Scientist: The target is a SUI1 domain-containing protein from dinoflagellates (Dinophyceae), possibly just one domain of it. The site spans helices, strands and loops, and the binder is a nanobody of 121 residues, numbered sequentially along its chain.

Target sequence: MDFAGFEGGGGFDKSDADSNKVHIRMQQRNGRKSWTTVAGFPESVRLPKTGTVLAVDFDKILRALKKTFKTNGVLIKDAEHGSVIQLQGDIRKEVAEFLIEVTAIITKDKVMVHGA

Starting nanobody: EVQLVESGGGTVQPGGSLRLSCEVSGTISRIKNIGWDRQAPGKQRELVATIIKKVVPLYADSVKGRFAISRDKDKNTVYLEMNNLKPEDTAVYYCDVQTKSILSDDDPRSWGQGTQVTVSS

What is the site like?

Colleague: It includes the target's Val45 to Thr50, Leu54 to Asp57, Lys60, Ile61, Ala64, Phe98 and Val102 to Ile105, a largely nonpolar surface with a few charges. All structures and binding outcomes here are computed, with no experiment behind them. Each round is compared with the parent, the best design so far.

Scientist: What does phenylalanine in place of Ile52, in the binder's CDR2, do?

Colleague: It brings a large predicted loss. Ile52 rests against the target's Thr103, whereas the variant has no reliable pose. The ring may be hard to accommodate in this parent.

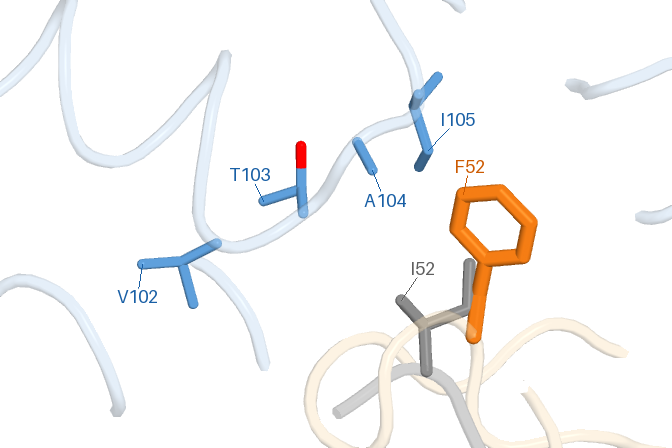
Phenylalanine in place of Ile52 near the target's Val102 to Ile105, with the old side chain gray, the new one orange and target residues blue. Throughout, dashed lines are the polar contacts of just the one model drawn; the discussion ignores those that don't recur across predictions.

Scientist: And proline in place of Asp106, in CDR3?

Colleague: The predicted effect is strongly negative. Asp106 has no steady target contact here, so contacts don't explain why the pose becomes uncertain. Proline restricts the backbone and might distort the loop.

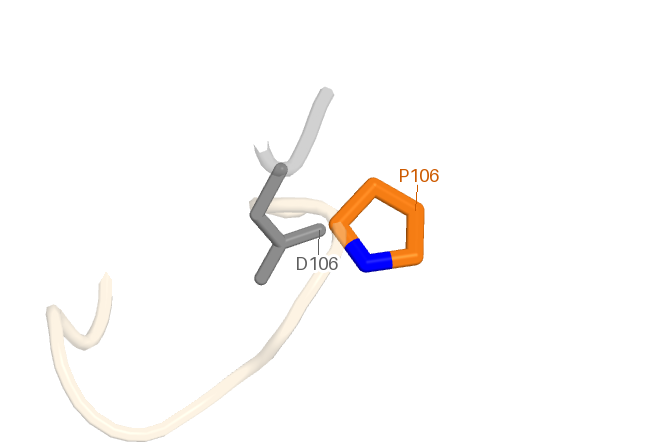
Proline in place of Asp106, laid onto the parent's pose, with no target residue close enough to draw.

Scientist: What about isoleucine in place of Tyr59, in CDR2, with arginine in place of Lys100, in CDR3?

Colleague: That is a predicted loss. In the parent, Tyr59 makes a backbone-to-backbone hydrogen bond with the target's Ala55, and Lys100 has no regular partner. The variant cannot be placed confidently, and this round can't separate the two changes.

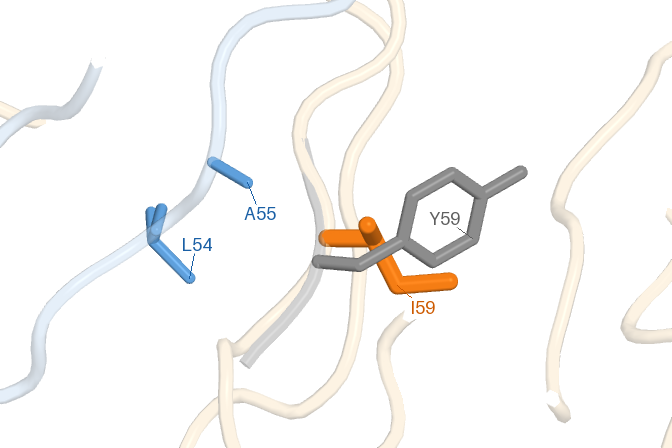
Isoleucine in place of Tyr59, beside the target's Leu54 and Ala55.

Scientist: How does valine in place of Leu58, in CDR2, fare?

Colleague: The predicted loss is large. Leu58 lies against Leu54 and Val56 on the target's strand, and with valine no dependable pose emerges. Valine is also hydrophobic, but one carbon shorter, so reach probably matters here.

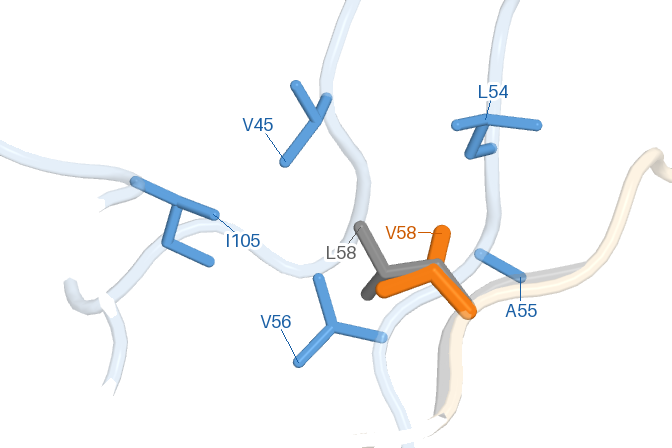
Valine in place of Leu58, laid onto the parent's pose near the target's Val45, Leu54, Val56 and Ile105.

Scientist: Next door, what about threonine in place of Pro57?

Colleague: The predicted effect is positive. Proline merely leans on the target's Asp57 and Lys60, while threonine makes two hydrogen bonds with Asp57, one of them backbone to backbone. Proline lacks an amide hydrogen, so replacing it plausibly lets CDR2 pair further along the target's strand. The binder's Val55 also reaches the target's Phe98, while Ile52 eases off the target's Thr103. Thr57 joins the parent.

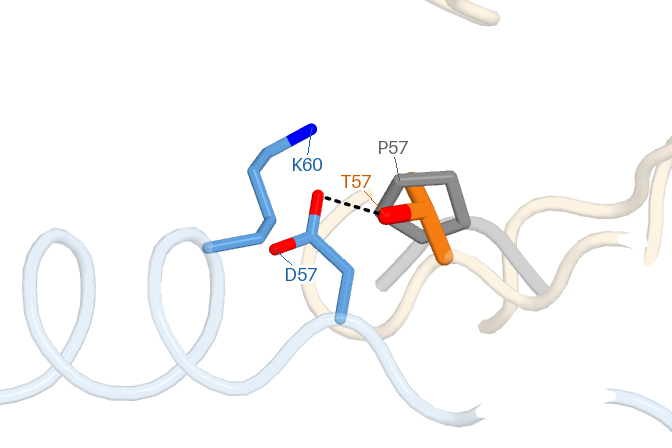
Threonine in place of Pro57, beside the target's Asp57 and Lys60.

Scientist: And phenylalanine in place of Val56, also in CDR2?

Colleague: A large predicted loss follows. Valine sits against the target's Thr103, and the variant finds no convincing pose. That suggests too little room for a ring.

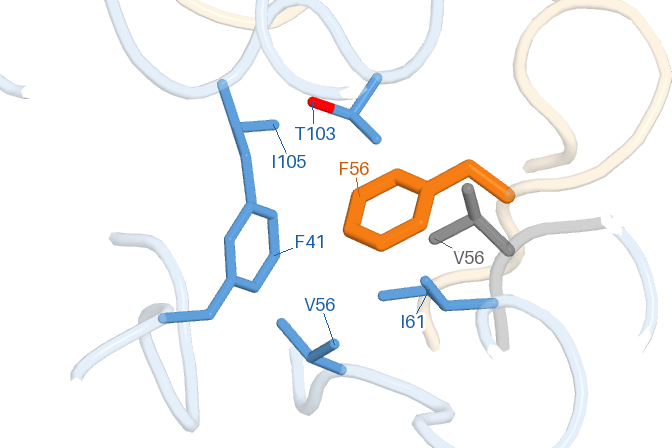
Phenylalanine in place of Val56, among the target's Phe41, Val56, Ile61, Thr103 and Ile105.

Scientist: What does isoleucine in place of Tyr59 do by itself?

Colleague: The predicted effect is neutral. The backbone bond to the target's Ala55 survives, as it needs no particular side chain, though tyrosine's contact with the target's Asp57 goes. The binder's Thr57 trades one bond to that aspartate for one to the target's Lys60. This casts suspicion on Arg100 in the earlier pair, but the parent was different then. Tyr59 stays.

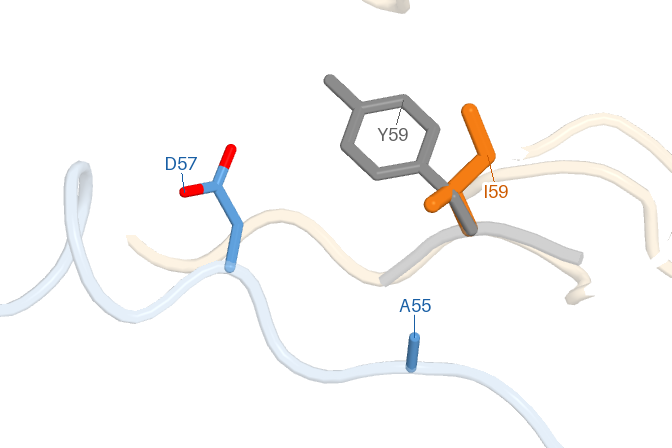
Isoleucine in place of Tyr59, next to the target's Ala55 and Asp57.

Scientist: Suppose we combine phenylalanine in place of Val56 with isoleucine in place of Tyr59?

Colleague: The predicted effect is heavily negative. The ring touches the target's Val56, Ile61, Thr103 and Ile105, but the binder's Thr57 loses both bonds to the target's Asp57, and its Val55 leaves the target's Phe98. Given the two single changes, phenylalanine is the likely cause, perhaps by prying CDR2 away. One residue can gain contacts at its neighbors' expense.

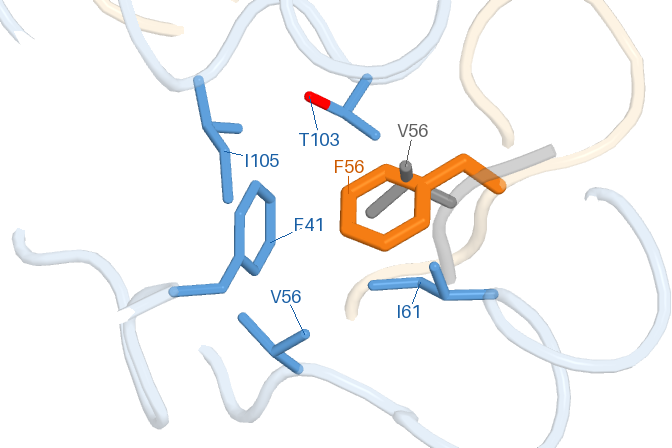
Phenylalanine in place of Val56 in the double variant, with the target's Phe41, Val56, Ile61, Thr103 and Ile105.

Scientist: What happens with arginine in place of Gln98, in CDR3?

Colleague: It gives a predicted gain. Neither side chain touches the target consistently, but the binder's Asp107 now forms a salt bridge with the target's Lys49. The effect may be indirect, through the shape of CDR3. Arg98 is carried forward.

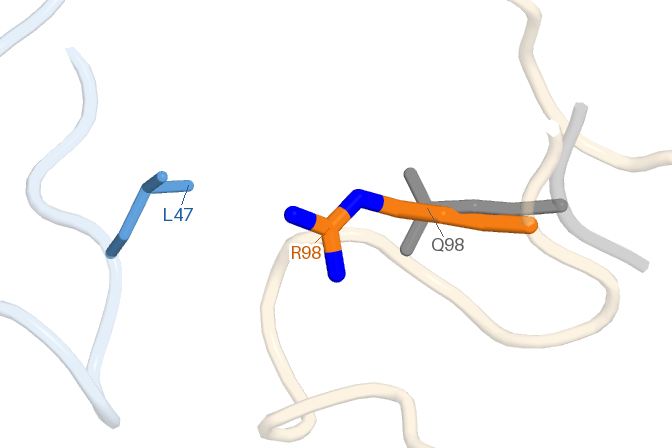
Arginine in place of Gln98, with the target's Leu47.

Scientist: And phenylalanine in place of Ile52, on this parent?

Colleague: There is no clear predicted gain or loss. Isoleucine now only grazes the target's Thr103 to Ile105. The ring settles on the target's Ala104, while the binder's Val56 loses touch with the target's Ile61. The earlier penalty therefore seems to depend on the surrounding design. The parent is unchanged.

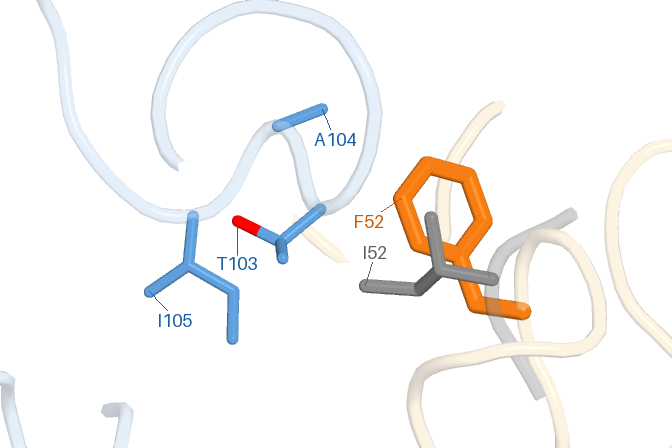
Phenylalanine in place of Ile52, near the target's Thr103, Ala104 and Ile105.

Scientist: In CDR3, what about glycine in place of Asp105 and serine in place of Asp107?

Colleague: The predicted effect is about nil, so neither is kept. Asp105 lies against the target's Pro48 and Lys49, while glycine just brushes Pro48. Serine gives up the salt bridge to that lysine. The bridge thus looks dispensable, as exposed charge pairs often are, and is a doubtful explanation for Arg98's benefit.

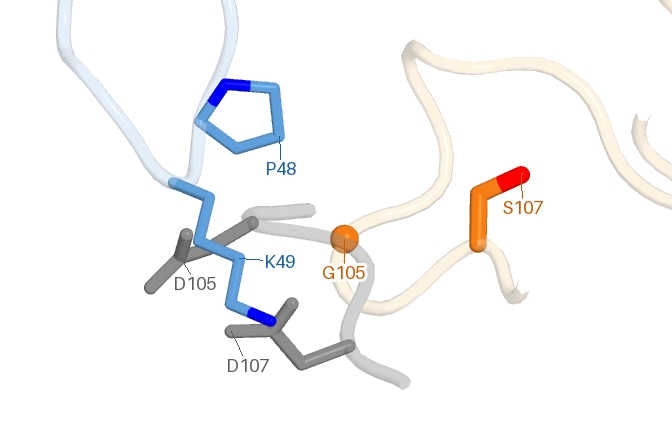
Glycine in place of Asp105 and serine in place of Asp107, by the target's Pro48 and Lys49.

Scientist: How about serine in place of Val56?

Colleague: That is a large predicted loss. Valine nestles against the target's Ile61 and Thr103, and with serine the pose is uncertain. Serine is probably too small and polar, and phenylalanine too bulky, which points to a compact hydrophobic side chain.

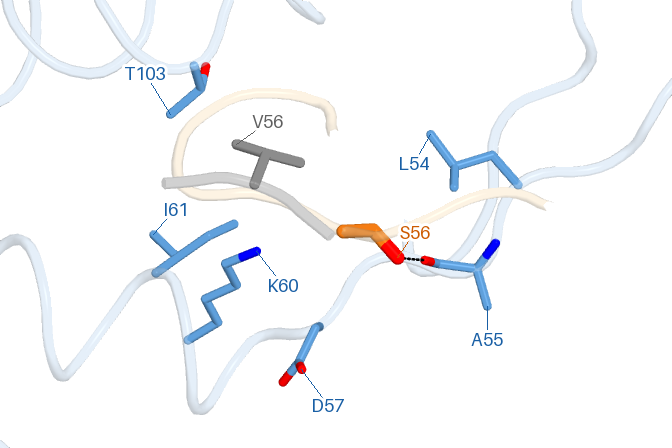
Serine in place of Val56, near the target's Leu54 to Asp57, Lys60, Ile61 and Thr103.

Scientist: And lysine in place of Leu103, in CDR3?

Colleague: The predicted effect is negative. Leucine contacts the target's Ile105. Lysine does too, also reaching the target's Val45 and hydrogen bonding to the Ile105 backbone. The added contacts don't account for a loss, but bringing a charge into a nonpolar patch may cost more than the bond returns.

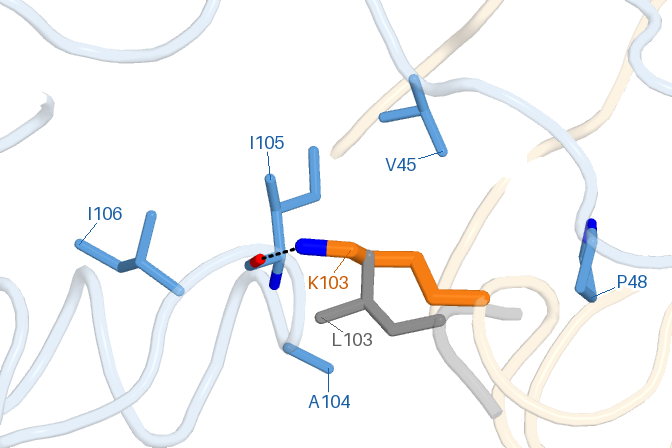
Lysine in place of Leu103, near the target's Val45, Pro48 and Ala104 to Ile106.

Scientist: What does alanine in place of Thr57 do?

Colleague: It yields a predicted gain. Alanine keeps the backbone bond to the target's Asp57 and the contact with its Lys60, giving up only threonine's other bond. The binder's Ile51 now meets that lysine and its Tyr59 meets that aspartate, although the Asp107 salt bridge disappears. I infer that the backbone is what counts, and that a small side chain lets neighbors close in. Ala57 enters the parent.

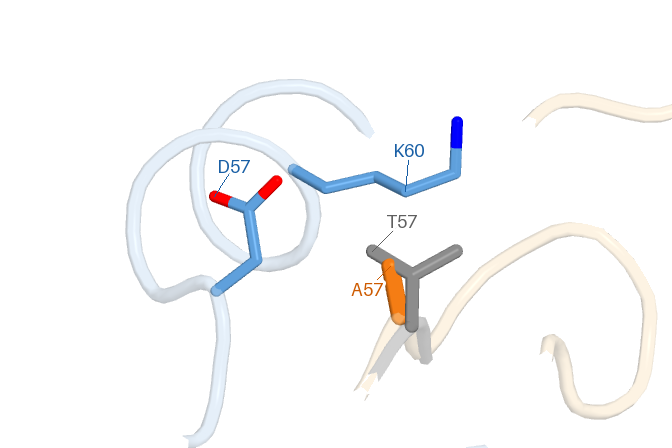
Alanine in place of Thr57, beside the target's Asp57 and Lys60.

Scientist: What about threonine in place of Ile102 together with glycine in place of Leu103?

Colleague: Together they give a predicted loss. Ile102 covers the target's Leu47, and Leu103 its Val45 and Ile105. Neither replacement holds any steady contact. Lost hydrophobic burial is the likely reason, though I can't apportion it between them.

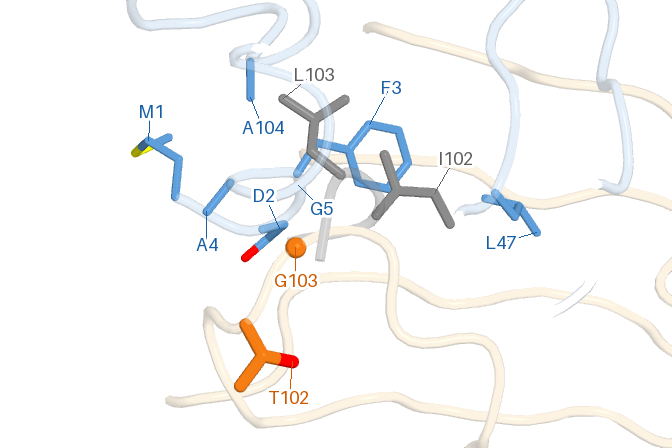
Threonine in place of Ile102 and glycine in place of Leu103, with the target's Met1 to Gly5, Leu47 and Ala104.

Scientist: And tyrosine in place of Ile52, plus tyrosine in place of Ser101, in CDR3?

Colleague: Here the predicted effect is positive. Ser101 hardly reaches the target's Ala104, whereas Tyr101 rests on it and hydrogen bonds to the target's Thr103 backbone. Tyr52 only skims the target's Val102, much as isoleucine skimmed nearby residues. The binder's Tyr59 also gains a bond to the target's Asp57, and the backbone of framework Ile69 gains one to the target's Lys60. Tyr101 has the more obvious role, offering both a ring and a hydroxyl, but neither change is isolated. Both are carried forward.

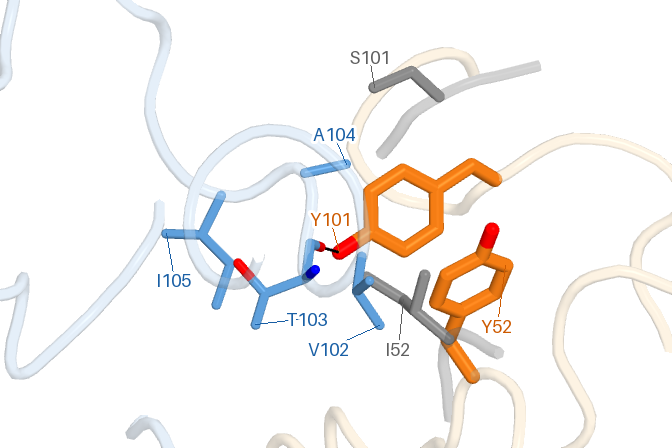
Tyrosine in place of both Ile52 and Ser101, along the target's Val102 to Ile105.

Scientist: How does threonine in place of Asp106 fare?

Colleague: The predicted effect is roughly neutral. In this parent Asp106 touches the target's Leu47, Pro48 and Lys49, and hydrogen bonds with its Lys49 backbone and Thr50. Threonine keeps none of that, so these loop contacts apparently add little. The earlier loss may reflect proline itself. Asp106 remains.

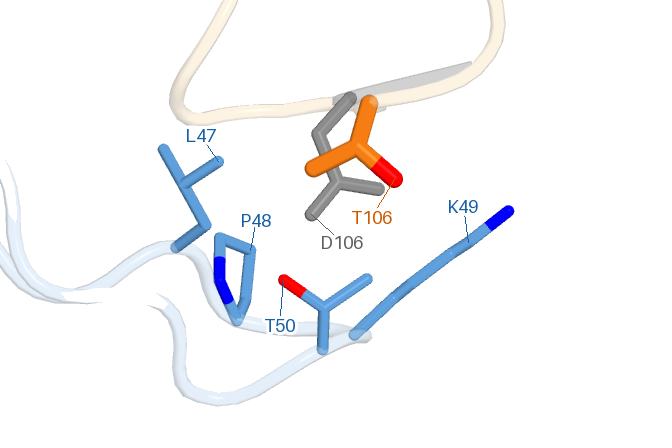
Threonine in place of Asp106, by the target's Leu47 to Thr50.

Scientist: And serine in place of Thr99, in CDR3?

Colleague: The prediction is essentially unchanged, and Thr99 stays. Neither residue engages the target steadily, and the swap only removes a methyl group.

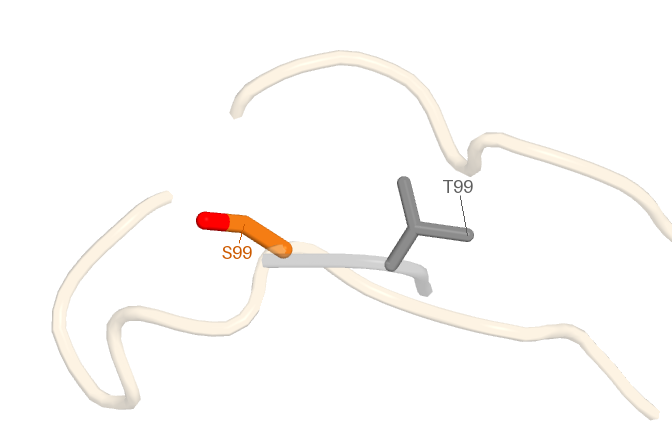
Serine in place of Thr99, with no target residue near enough to draw.

Scientist: What about lysine in place of Ala57 with glutamate in place of Tyr59?

Colleague: The predicted loss is large. The parent's residues hold the backbone bonds to the target's Asp57 and Ala55, and the variant has no trustworthy pose. Lysine would lie near the target's Lys60 and glutamate near its Asp57, so like charges may repel, though either change could be responsible.

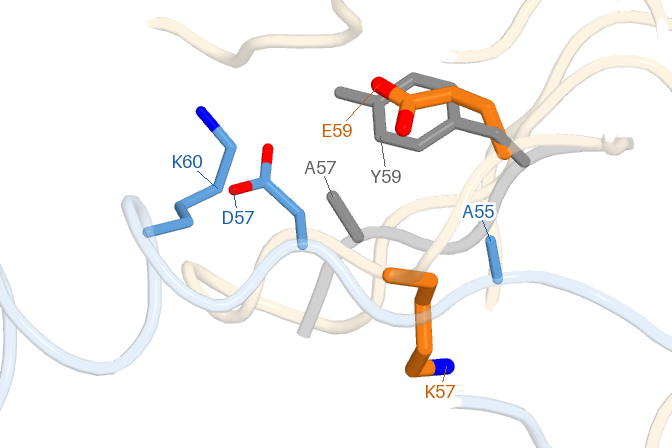
Lysine in place of Ala57 and glutamate in place of Tyr59, laid onto the parent's pose by the target's Ala55, Asp57 and Lys60.

Scientist: Which design comes out best overall?

Colleague: The one carrying Tyr52, Ala57, Arg98 and Tyr101. It shows a large predicted gain over the start, with a confidently modelled interface.

Its sequence is: EVQLVESGGGTVQPGGSLRLSCEVSGTISRIKNIGWDRQAPGKQRELVATIYKKVVALYADSVKGRFAISRDKDKNTVYLEMNNLKPEDTAVYYCDVRTKYILSDDDPRSWGQGTQVTVSS

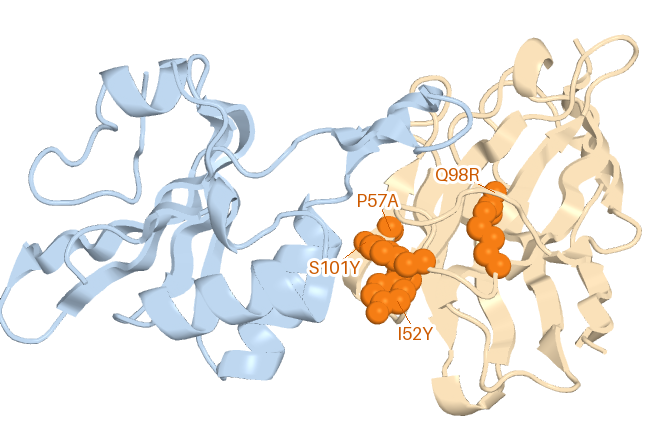
The final complex, with the target pale blue, the binder pale orange and the side chains that differ from the start as orange spheres.

Scientist: So what does this target want from a binder?

Colleague: The predictions favor a CDR2 that pairs with the target's strand, through backbone bonds from binder positions 57 and 59 to the target's Asp57 and Ala55. Position 57 does best with small alanine, while 59 accepts tyrosine or isoleucine. Around them, the binder needs compact valine at 56 and leucine's reach at 58.

In CDR3, they favor hydrophobic residues at 102 and 103 over the target's Val45, Leu47 and Ile105. They also favor Arg98, for unclear reasons, and the tyrosines at 52 and 101 as a pair. Polar contacts with the target's Lys49 and Thr50 look optional.

In the binder, they argue against proline at 57 or 106, a bulky or small polar residue at 56, a shorter one at 58, lysine at 103, and lysine at 57 combined with glutamate at 59.